Designing a minibinder against an alphaproteobacterial TIR domain

The target was a TIR domain-containing protein from Alphaproteobacteria.

Target sequence: MDEQVYDIFITHAWRYHDDWTRLSDLLDATLKSSWRNFSVPWYDPGLDPNTEVGRQRVHLWLEQQIAPTCAVILLSSVFESKSARKWILLEVEMARKYGKRIIGLPAHGAEAMMPEAAELVDLRVGWDATQIVAALPAPEPAASPLR

Starting binder sequence: GRRRSSRRERRRSIRRIQEIIYRFRKLIKKRYRAGNDDDEKKVLKKEFRSIIRELAKLLERETDPRNKRFIERLLFVAIRIEERFFGRGR

Co-folded model of the target and the binder:
Amino acid sequence: MDEQVYDIFITHAWRYHDDWTRLSDLLDATLKSSWRNFSVPWYDPGLDPNTEVGRQRVHLWLEQQIAPTCAVILLSSVFESKSARKWILLEVEMARKYGKRIIGLPAHGAEAMMPEAAELVDLRVGWDATQIVAALPAPEPAASPLR
Amino acid sequence: GRRRSSRRERRRSIRRIQEIIYRFRKLIKKRYRAGNDDDEKKVLKKEFRSIIRELAKLLERETDPRNKRFIERLLFVAIRIEERFFGRGR
């Protein structure tokens, strides 16, 4: 099988972040058409995460983004933002609910993840394409339908 | 016999989607930077609508179930962001 496709969710908090963009670009260059980015950030003013209804809608939406993936990549830099932290925790909750491997990446330029973020992941890698790809689980076969 | 052709179509589709995501990301940045510049907002609105049309065309032609689901989610995002950036009342 000369082409398999990784379906990946990269953690985010409603808005594009520099490290989210940087990782997306790195994966585009490295994996080319062998991956799909299921984490394109949402910016939807109709989903107010501070209300119970809005929280339930965000929860459902995140579930639908994460459930079909083979892996979740957690960005330490996004977790470091206090306002983003509770959203990252929901993304981790969803990943764990569906048994997704959680791969941690430090802030670009840092040697290590923030300790609290490091506790959330299954393994940690650096900003190196070979390390990141090696950490990904076996991809879904190209012909498999999505449930 | 169309297995190799189907893989090439899926690969071409994914590559096209990646290009659209890249352009979409750039347009979002430009929209934040444009502020209240009405001329720049008009140009950006047209570019956002072009992306929505491209995604809709890709969805219509797509046969791979996972690519189809992927495009549907991107189209939903693009429409909601366009509404937020250029919607009624602004």

All structures and binding effects described here were computed, and none were measured.

1. The first candidate changed arginine 84 to phenylalanine in the binder's third helix, where the arginine only grazed the target's Pro45. It was predicted to bind about as well as the starting design, which remained the reference. The ring settled against Pro45, but contacts elsewhere came and went, including a lost salt bridge from the binder's Arg10 to the target's Glu3. The added packing apparently brought no net benefit.

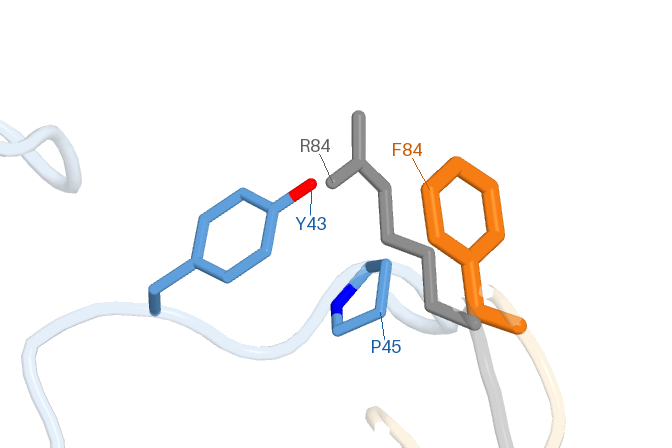
Arginine 84 to phenylalanine near the target's Tyr43 and Pro45, with the old side chain gray, the new one orange and target residues blue. Only one of the repeated predictions is pictured each time, with dashes for its possible hydrogen bonds; the discussion ignores those that don't recur across predictions.

2. Next came aspartate 64 to asparagine, at a binder loop position that formed a salt bridge with the target's Arg36. In terms of predicted binding, this was a large step backward from the reference. No reliable bound arrangement emerged. Asparagine has nearly the shape of aspartate but no charge, so losing the attraction to Arg36 was the likely cause.

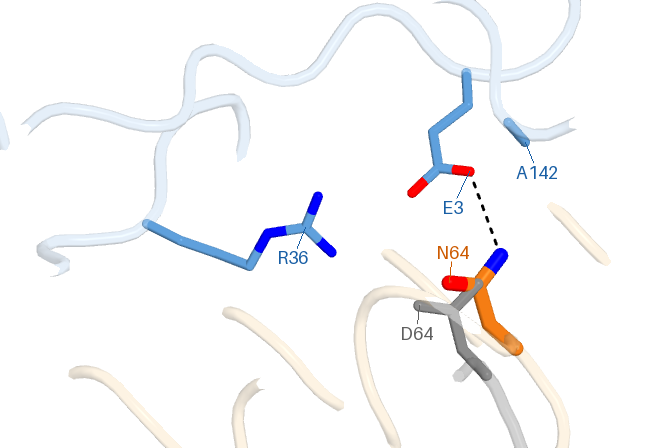
Aspartate 64 to asparagine, with the target's Glu3, Arg36 and Ala142.

3. This candidate combined isoleucine 14 to threonine, isoleucine 28 to alanine and arginine 80 to asparagine. In the first helix, Ile14 lay against the target's Val5, Ser33 and Arg36, and Ile28 against its Tyr16; Arg80, in the third helix, had no consistent partner. The modelled complex was likely far looser than with the reference, and the binder could not be placed with confidence. Shrinking two hydrophobic contact residues may have been responsible, although no replacement was tested alone.

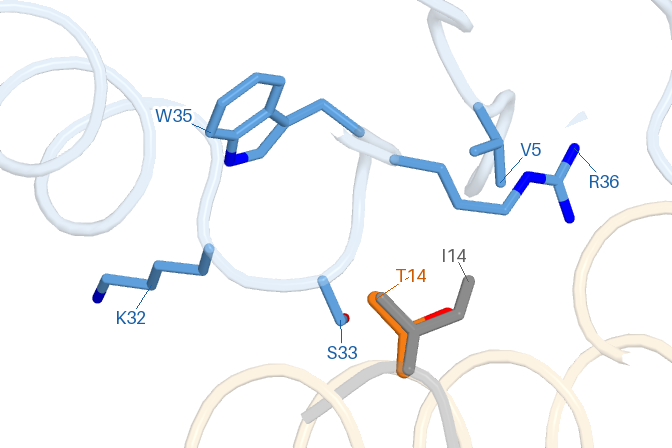
Isoleucine 14 to threonine, overlaid on the reference pose, with the target's Val5, Ser33 and Arg36.

4. Arginine 11 to glutamine altered a first-helix residue that touched the target's Glu3 and Ser33 and hydrogen-bonded to the serine. The variant was expected to bind about as well as the reference, which stayed in place. Glutamine preserved both interactions with Ser33, while the contacts of binder positions 10 and 11 with Glu3 dropped out. A neutral hydrogen-bonding side chain seemed sufficient here.

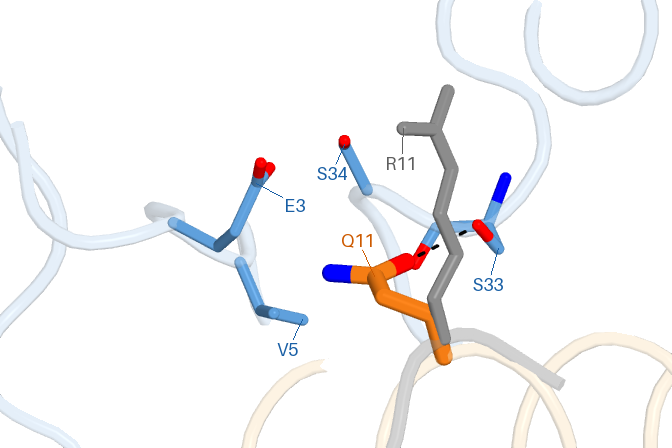
Arginine 11 to glutamine, with the target's Glu3, Ser33 and Ser34.

5. Glutamine 18 to isoleucine, also in the first helix, replaced a residue that hydrogen-bonded to the target's backbone at Lys32 and Trp35. For predicted binding, this was a major setback relative to the reference, leaving no dependable pose. An isoleucine side chain cannot make hydrogen bonds, so it probably left those backbone groups without a partner.

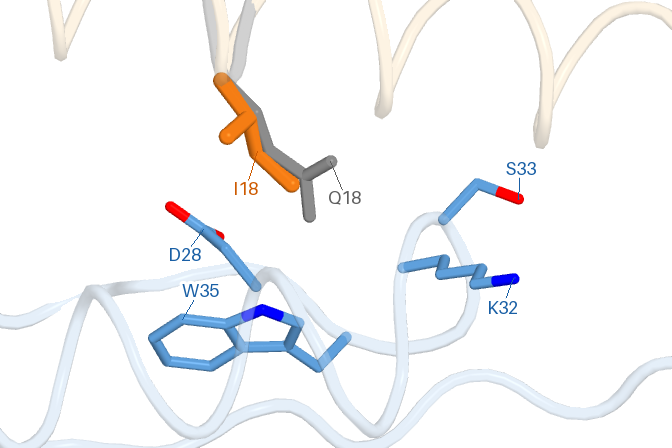
Glutamine 18 to isoleucine, overlaid on the reference pose, with the target's Lys32 and Trp35.

6. Three replacements came together: isoleucine 14 to leucine, arginine 66 to tyrosine and arginine 73 to histidine. Ile14 touched the target's Val5, Ser33 and Arg36. In the third helix, Arg66 paired with the target's Asp7, hydrogen-bonded to its Pro68 backbone and lay against its Arg36, Glu140 and Leu146. Arg73 touched the target's Phe38, Gln64 and Pro68, bonding to the Gln64 backbone. The computed complex was likely looser than with the reference. Leucine retained only Arg36, tyrosine shifted to the target's Pro141 and Ala142, and histidine reached the Phe38 backbone and Gln65. Salt bridges to the target's Asp7, Arg36 and Glu3 all vanished, plausibly outweighing the new contacts, but no single replacement could be blamed.

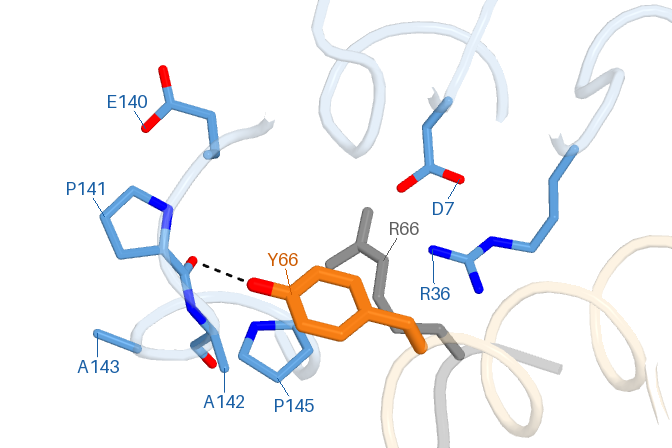
Arginine 66 to tyrosine, with the target's Asp7, Arg36, Pro141 and Ala142.

7. Isoleucine 81 to asparagine changed a third-helix residue that only brushed the target's Tyr43. This variant was predicted to bind more tightly than the reference, and it became the new reference. Asparagine made only glancing contact with the target's Pro41, Trp42 and Tyr43. Elsewhere, the binder's Arg11 gained a hydrogen bond to the target's Asp2 backbone and its Arg73 gained one to Gln64, while contacts with Glu3 and Phe38 were lost. These mixed shifts did not clearly explain the gain.

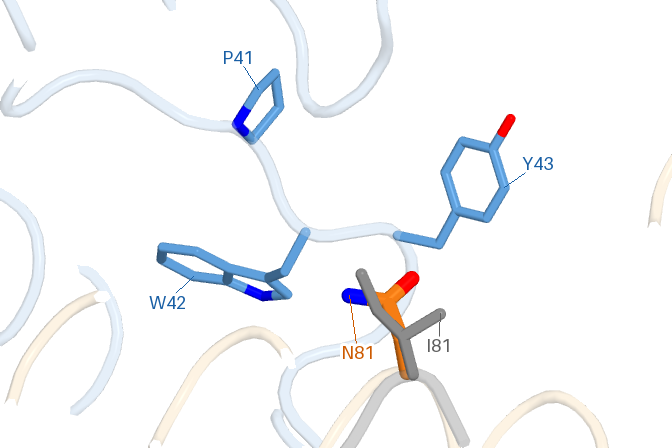
Isoleucine 81 to asparagine, with the target's Pro41, Trp42 and Tyr43.

8. Arginine 10 to phenylalanine replaced a first-helix residue that now hydrogen-bonded to the backbone of the target's Glu3. In terms of modelled binding, it fell far behind the reference and gave no trustworthy pose. An aromatic ring may have suited the target's acidic N-terminal segment poorly, though one lost hydrogen bond hardly explained so large an effect.

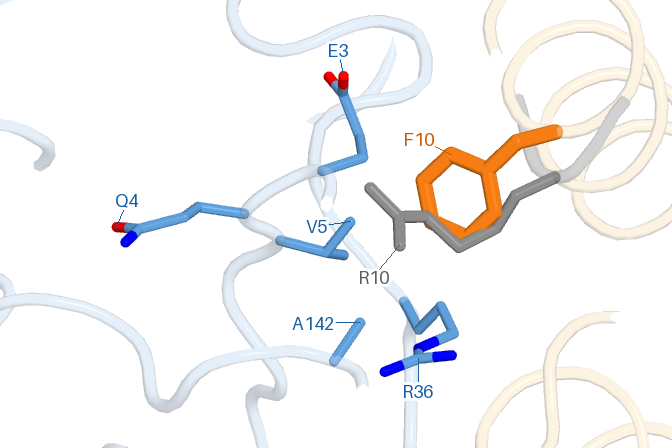
Arginine 10 to phenylalanine, with the target's Glu3, Gln4 and Val5.

9. Arginine 66 to glutamate reversed the charge of the binder residue that paired with the target's Asp7, bonded to its Pro68 backbone and lay against its like-charged Arg36. The predicted complex was likely much looser than with the reference. Glutamate did form a salt bridge with Arg36, but it put a negative charge beside Asp7 and gave up the backbone bond. Complementing Asp7 evidently mattered more at this position than complementing Arg36.

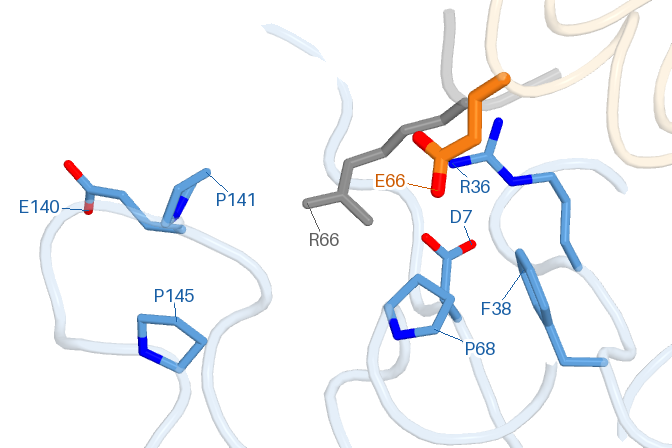
Arginine 66 to glutamate, with the target's Asp7, Arg36 and Pro68.

10. This candidate carried isoleucine 14 to methionine, glutamine 18 to threonine and phenylalanine 70 to tyrosine. Ile14 rested on the target's Val5, Ser33 and Arg36, Gln18 bonded to its backbone at Lys32 and Trp35, and Phe70, in the third helix, covered its Arg36, Asn37 and Phe38. The variant was expected to bind far less tightly than the reference, with no convincing pose. Threonine may have been too short to reach the backbone, consistent with candidate 5, but the other replacements could also have contributed.

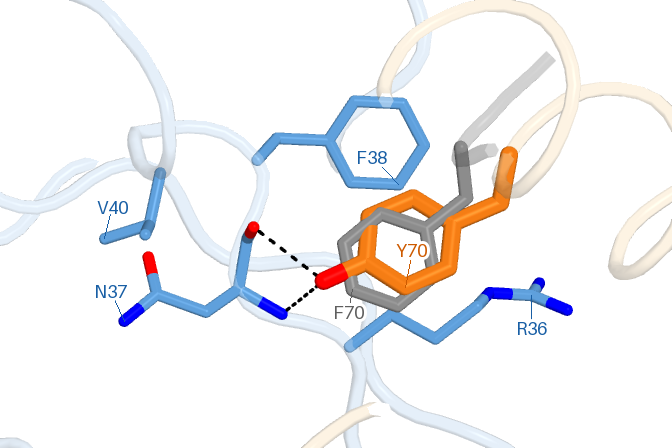
Phenylalanine 70 to tyrosine, with the target's Arg36, Asn37 and Phe38.

11. Arginine 7 to lysine was combined with arginine 73 to lysine and phenylalanine 76 to tyrosine. Arg7, in the first helix, formed salt bridges with the target's Asp2 and Glu3. In the third helix, Arg73 hydrogen-bonded to the target's Gln64, and Phe76 leaned on its Trp61. Predicted binding took a step backward from the reference. Lys73 and Tyr76 kept their predecessors' contacts, whereas Lys7 scarcely reached the two acids. That pointed toward position 7, without isolating it.

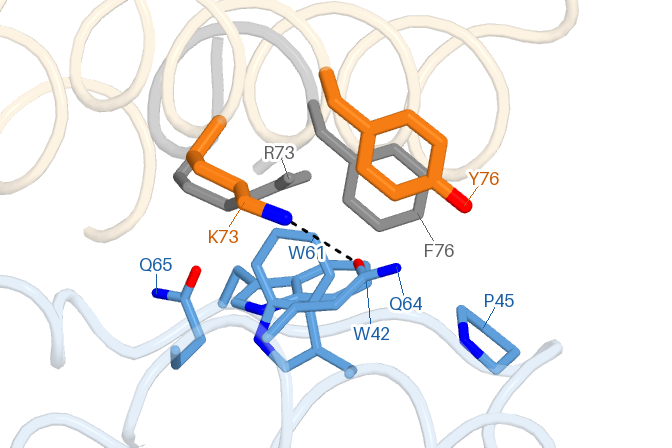
Arginine 73 to lysine and phenylalanine 76 to tyrosine, with the target's Trp61 and Gln64.

12. The next set was isoleucine 14 to lysine, valine 77 to isoleucine and phenylalanine 85 to tyrosine. Ile14 contacted the target's Val5, Ser33 and Arg36, while in the third helix Val77 met the target's Trp42 and Trp61, and Phe85 its Tyr43. The computed complex was likely far looser than with the reference, and its arrangement was uncertain. Lysine could have been repelled by Arg36, or isoleucine could have crowded the tryptophans; the effects were not separable.

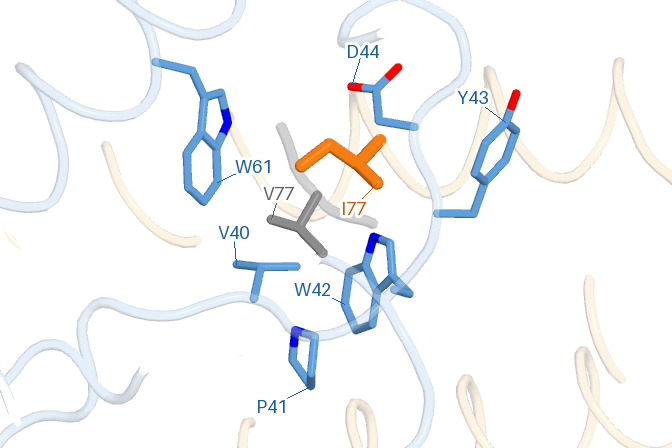
Valine 77 to isoleucine, with the target's Trp42 and Trp61.

13. Isoleucine 28 to leucine reshaped the binder side chain resting on the target's Tyr16. The variant was predicted to bind less tightly than the reference. Leucine held no consistent contact with the target. Because the two residues are the same size, shape probably mattered: isoleucine branches at the beta carbon, nearer the backbone, which may have helped it meet the tyrosine ring.

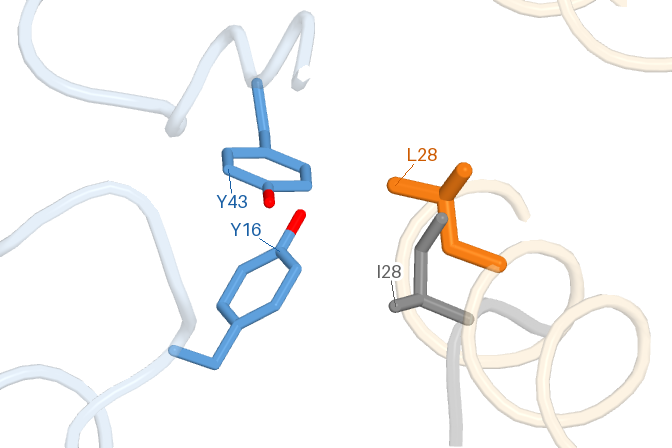
Isoleucine 28 to leucine, with the target's Tyr16 and Tyr43.

14. Arginine 66 to isoleucine put a nonpolar residue where the binder had engaged the target's Asp7, Arg36 and Pro68 backbone. In terms of expected binding, this was a loss relative to the reference. Isoleucine still lay against Arg36 but made neither the salt bridge nor the backbone bond. The penalty was milder than with glutamate, as would follow if losing the attraction to Asp7 cost less than turning it into repulsion.

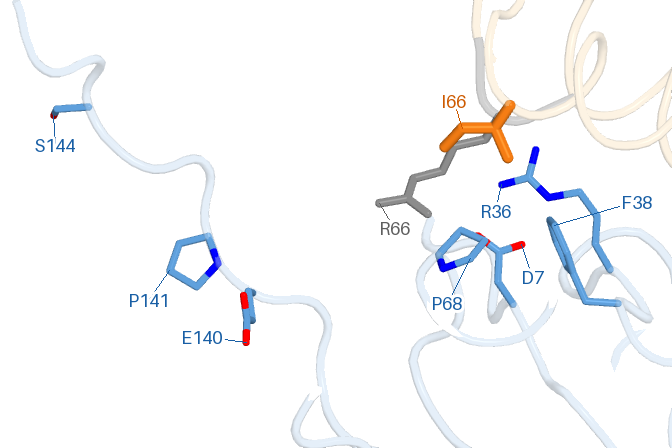
Arginine 66 to isoleucine, with the target's Asp7, Arg36 and Pro68.

15. This candidate joined arginine 25 to alanine, arginine 73 to lysine and phenylalanine 85 to histidine. Arg25, in the first helix, lay on the target's Tyr16 and paired with its Asp25; Arg73 bonded to the target's Gln64, and Phe85 touched its Tyr43. The modelled complex was likely much looser than with the reference and lacked a credible pose. Alanine could supply neither arginine's reach nor its charge, making it a reasonable suspect, though the other two replacements were not cleared.

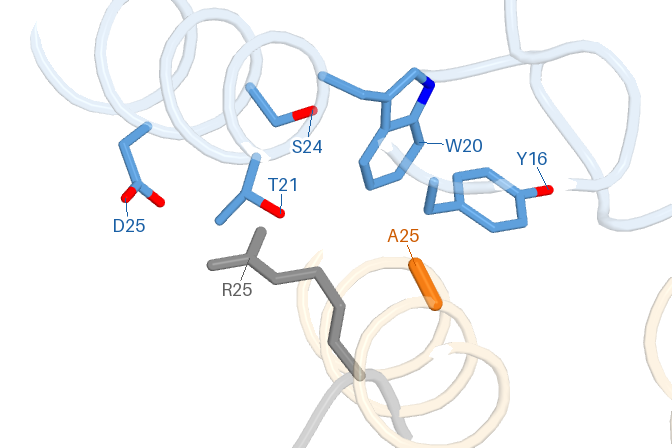
Arginine 25 to alanine, with the target's Tyr16, Thr21 and Asp25.

16. Aspartate 64 to serine revisited the binder loop residue paired with the target's Arg36. The variant was predicted to bind far less tightly than the reference, and no well-defined complex resulted. Two neutral polar residues had now behaved alike here, suggesting that hydrogen-bonding ability could not substitute for the negative charge.

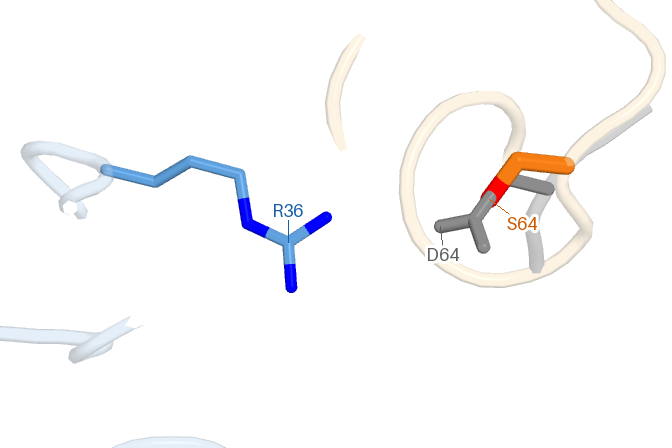
Aspartate 64 to serine, with the target's Arg36.

17. Isoleucine 28 to valine came with arginine 73 to leucine and leucine 74 to valine. Ile28 touched the target's Tyr16, Arg73 bonded to its Gln64, and Leu74, in the third helix, rested on its Val40. For predicted binding, this was an improvement over the reference, and all three replacements were kept. Val28, beta-branched like isoleucine, stayed on Tyr16, while Val74 lost steady contact. Leu73 nestled against the target's Phe38, Trp61 and Gln65. Trading an exposed hydrogen bond for packing against aromatic rings could explain the gain, but that replacement was never tested alone.

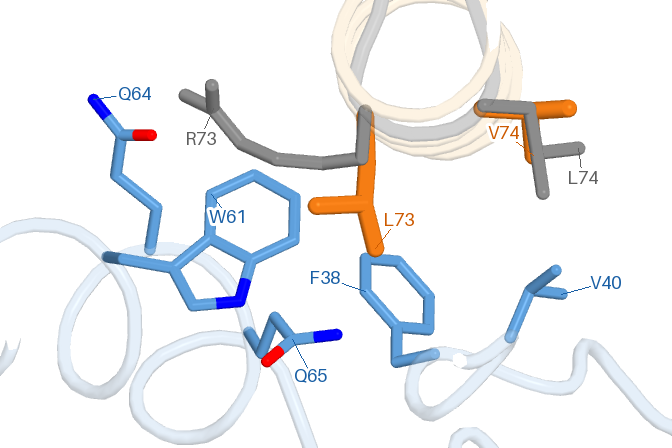
Arginine 73 to leucine and leucine 74 to valine, with the target's Phe38, Val40, Trp61 and Gln65.

Candidate 17 was the best design overall, carrying Val28, Leu73, Val74 and the earlier Asn81. Its interface was modelled with confidence, and it was predicted to bind far better than the starting design.

Final binder sequence: GRRRSSRRERRRSIRRIQEIIYRFRKLVKKRYRAGNDDDEKKVLKKEFRSIIRELAKLLERETDPRNKRFIELVLFVAIRNEERFFGRGR

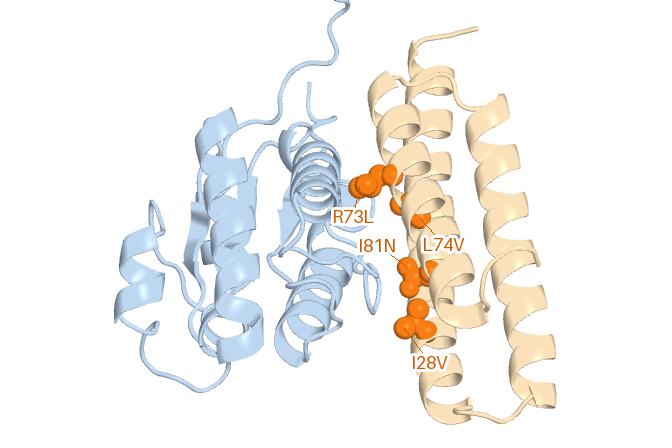
The final complex, with the target pale blue, the binder pale orange and side chains differing from the start as orange spheres.

For this target, the predictions favored a few specific polar residues alongside well-fitted hydrophobic ones. Single replacements supported arginine at binder position 66 for the target's Asp7, glutamine at 18 for its Lys32 and Trp35 backbone, and arginine at 10 near its Glu3. They also supported aspartate at 64, although its salt bridge to the target's Arg36 was not evident in the final model. Position 28 seemed to want a beta-branched side chain against the target's Tyr16, and position 81 preferred asparagine to isoleucine.

With less direct evidence, the predictions favored binder Arg7 and Arg25 opposite the target's acids, Ile14 and Phe70 around its Arg36, and hydrophobic residues at 73, 76, 77 and 85 against its Phe38, Trp42, Tyr43 and Trp61. Positions 11 and 84 each tolerated a replacement. The changes to avoid were neutralizing position 64, removing or reversing the charge at 66, putting hydrophobic residues at 10 or 18, and using leucine at 28.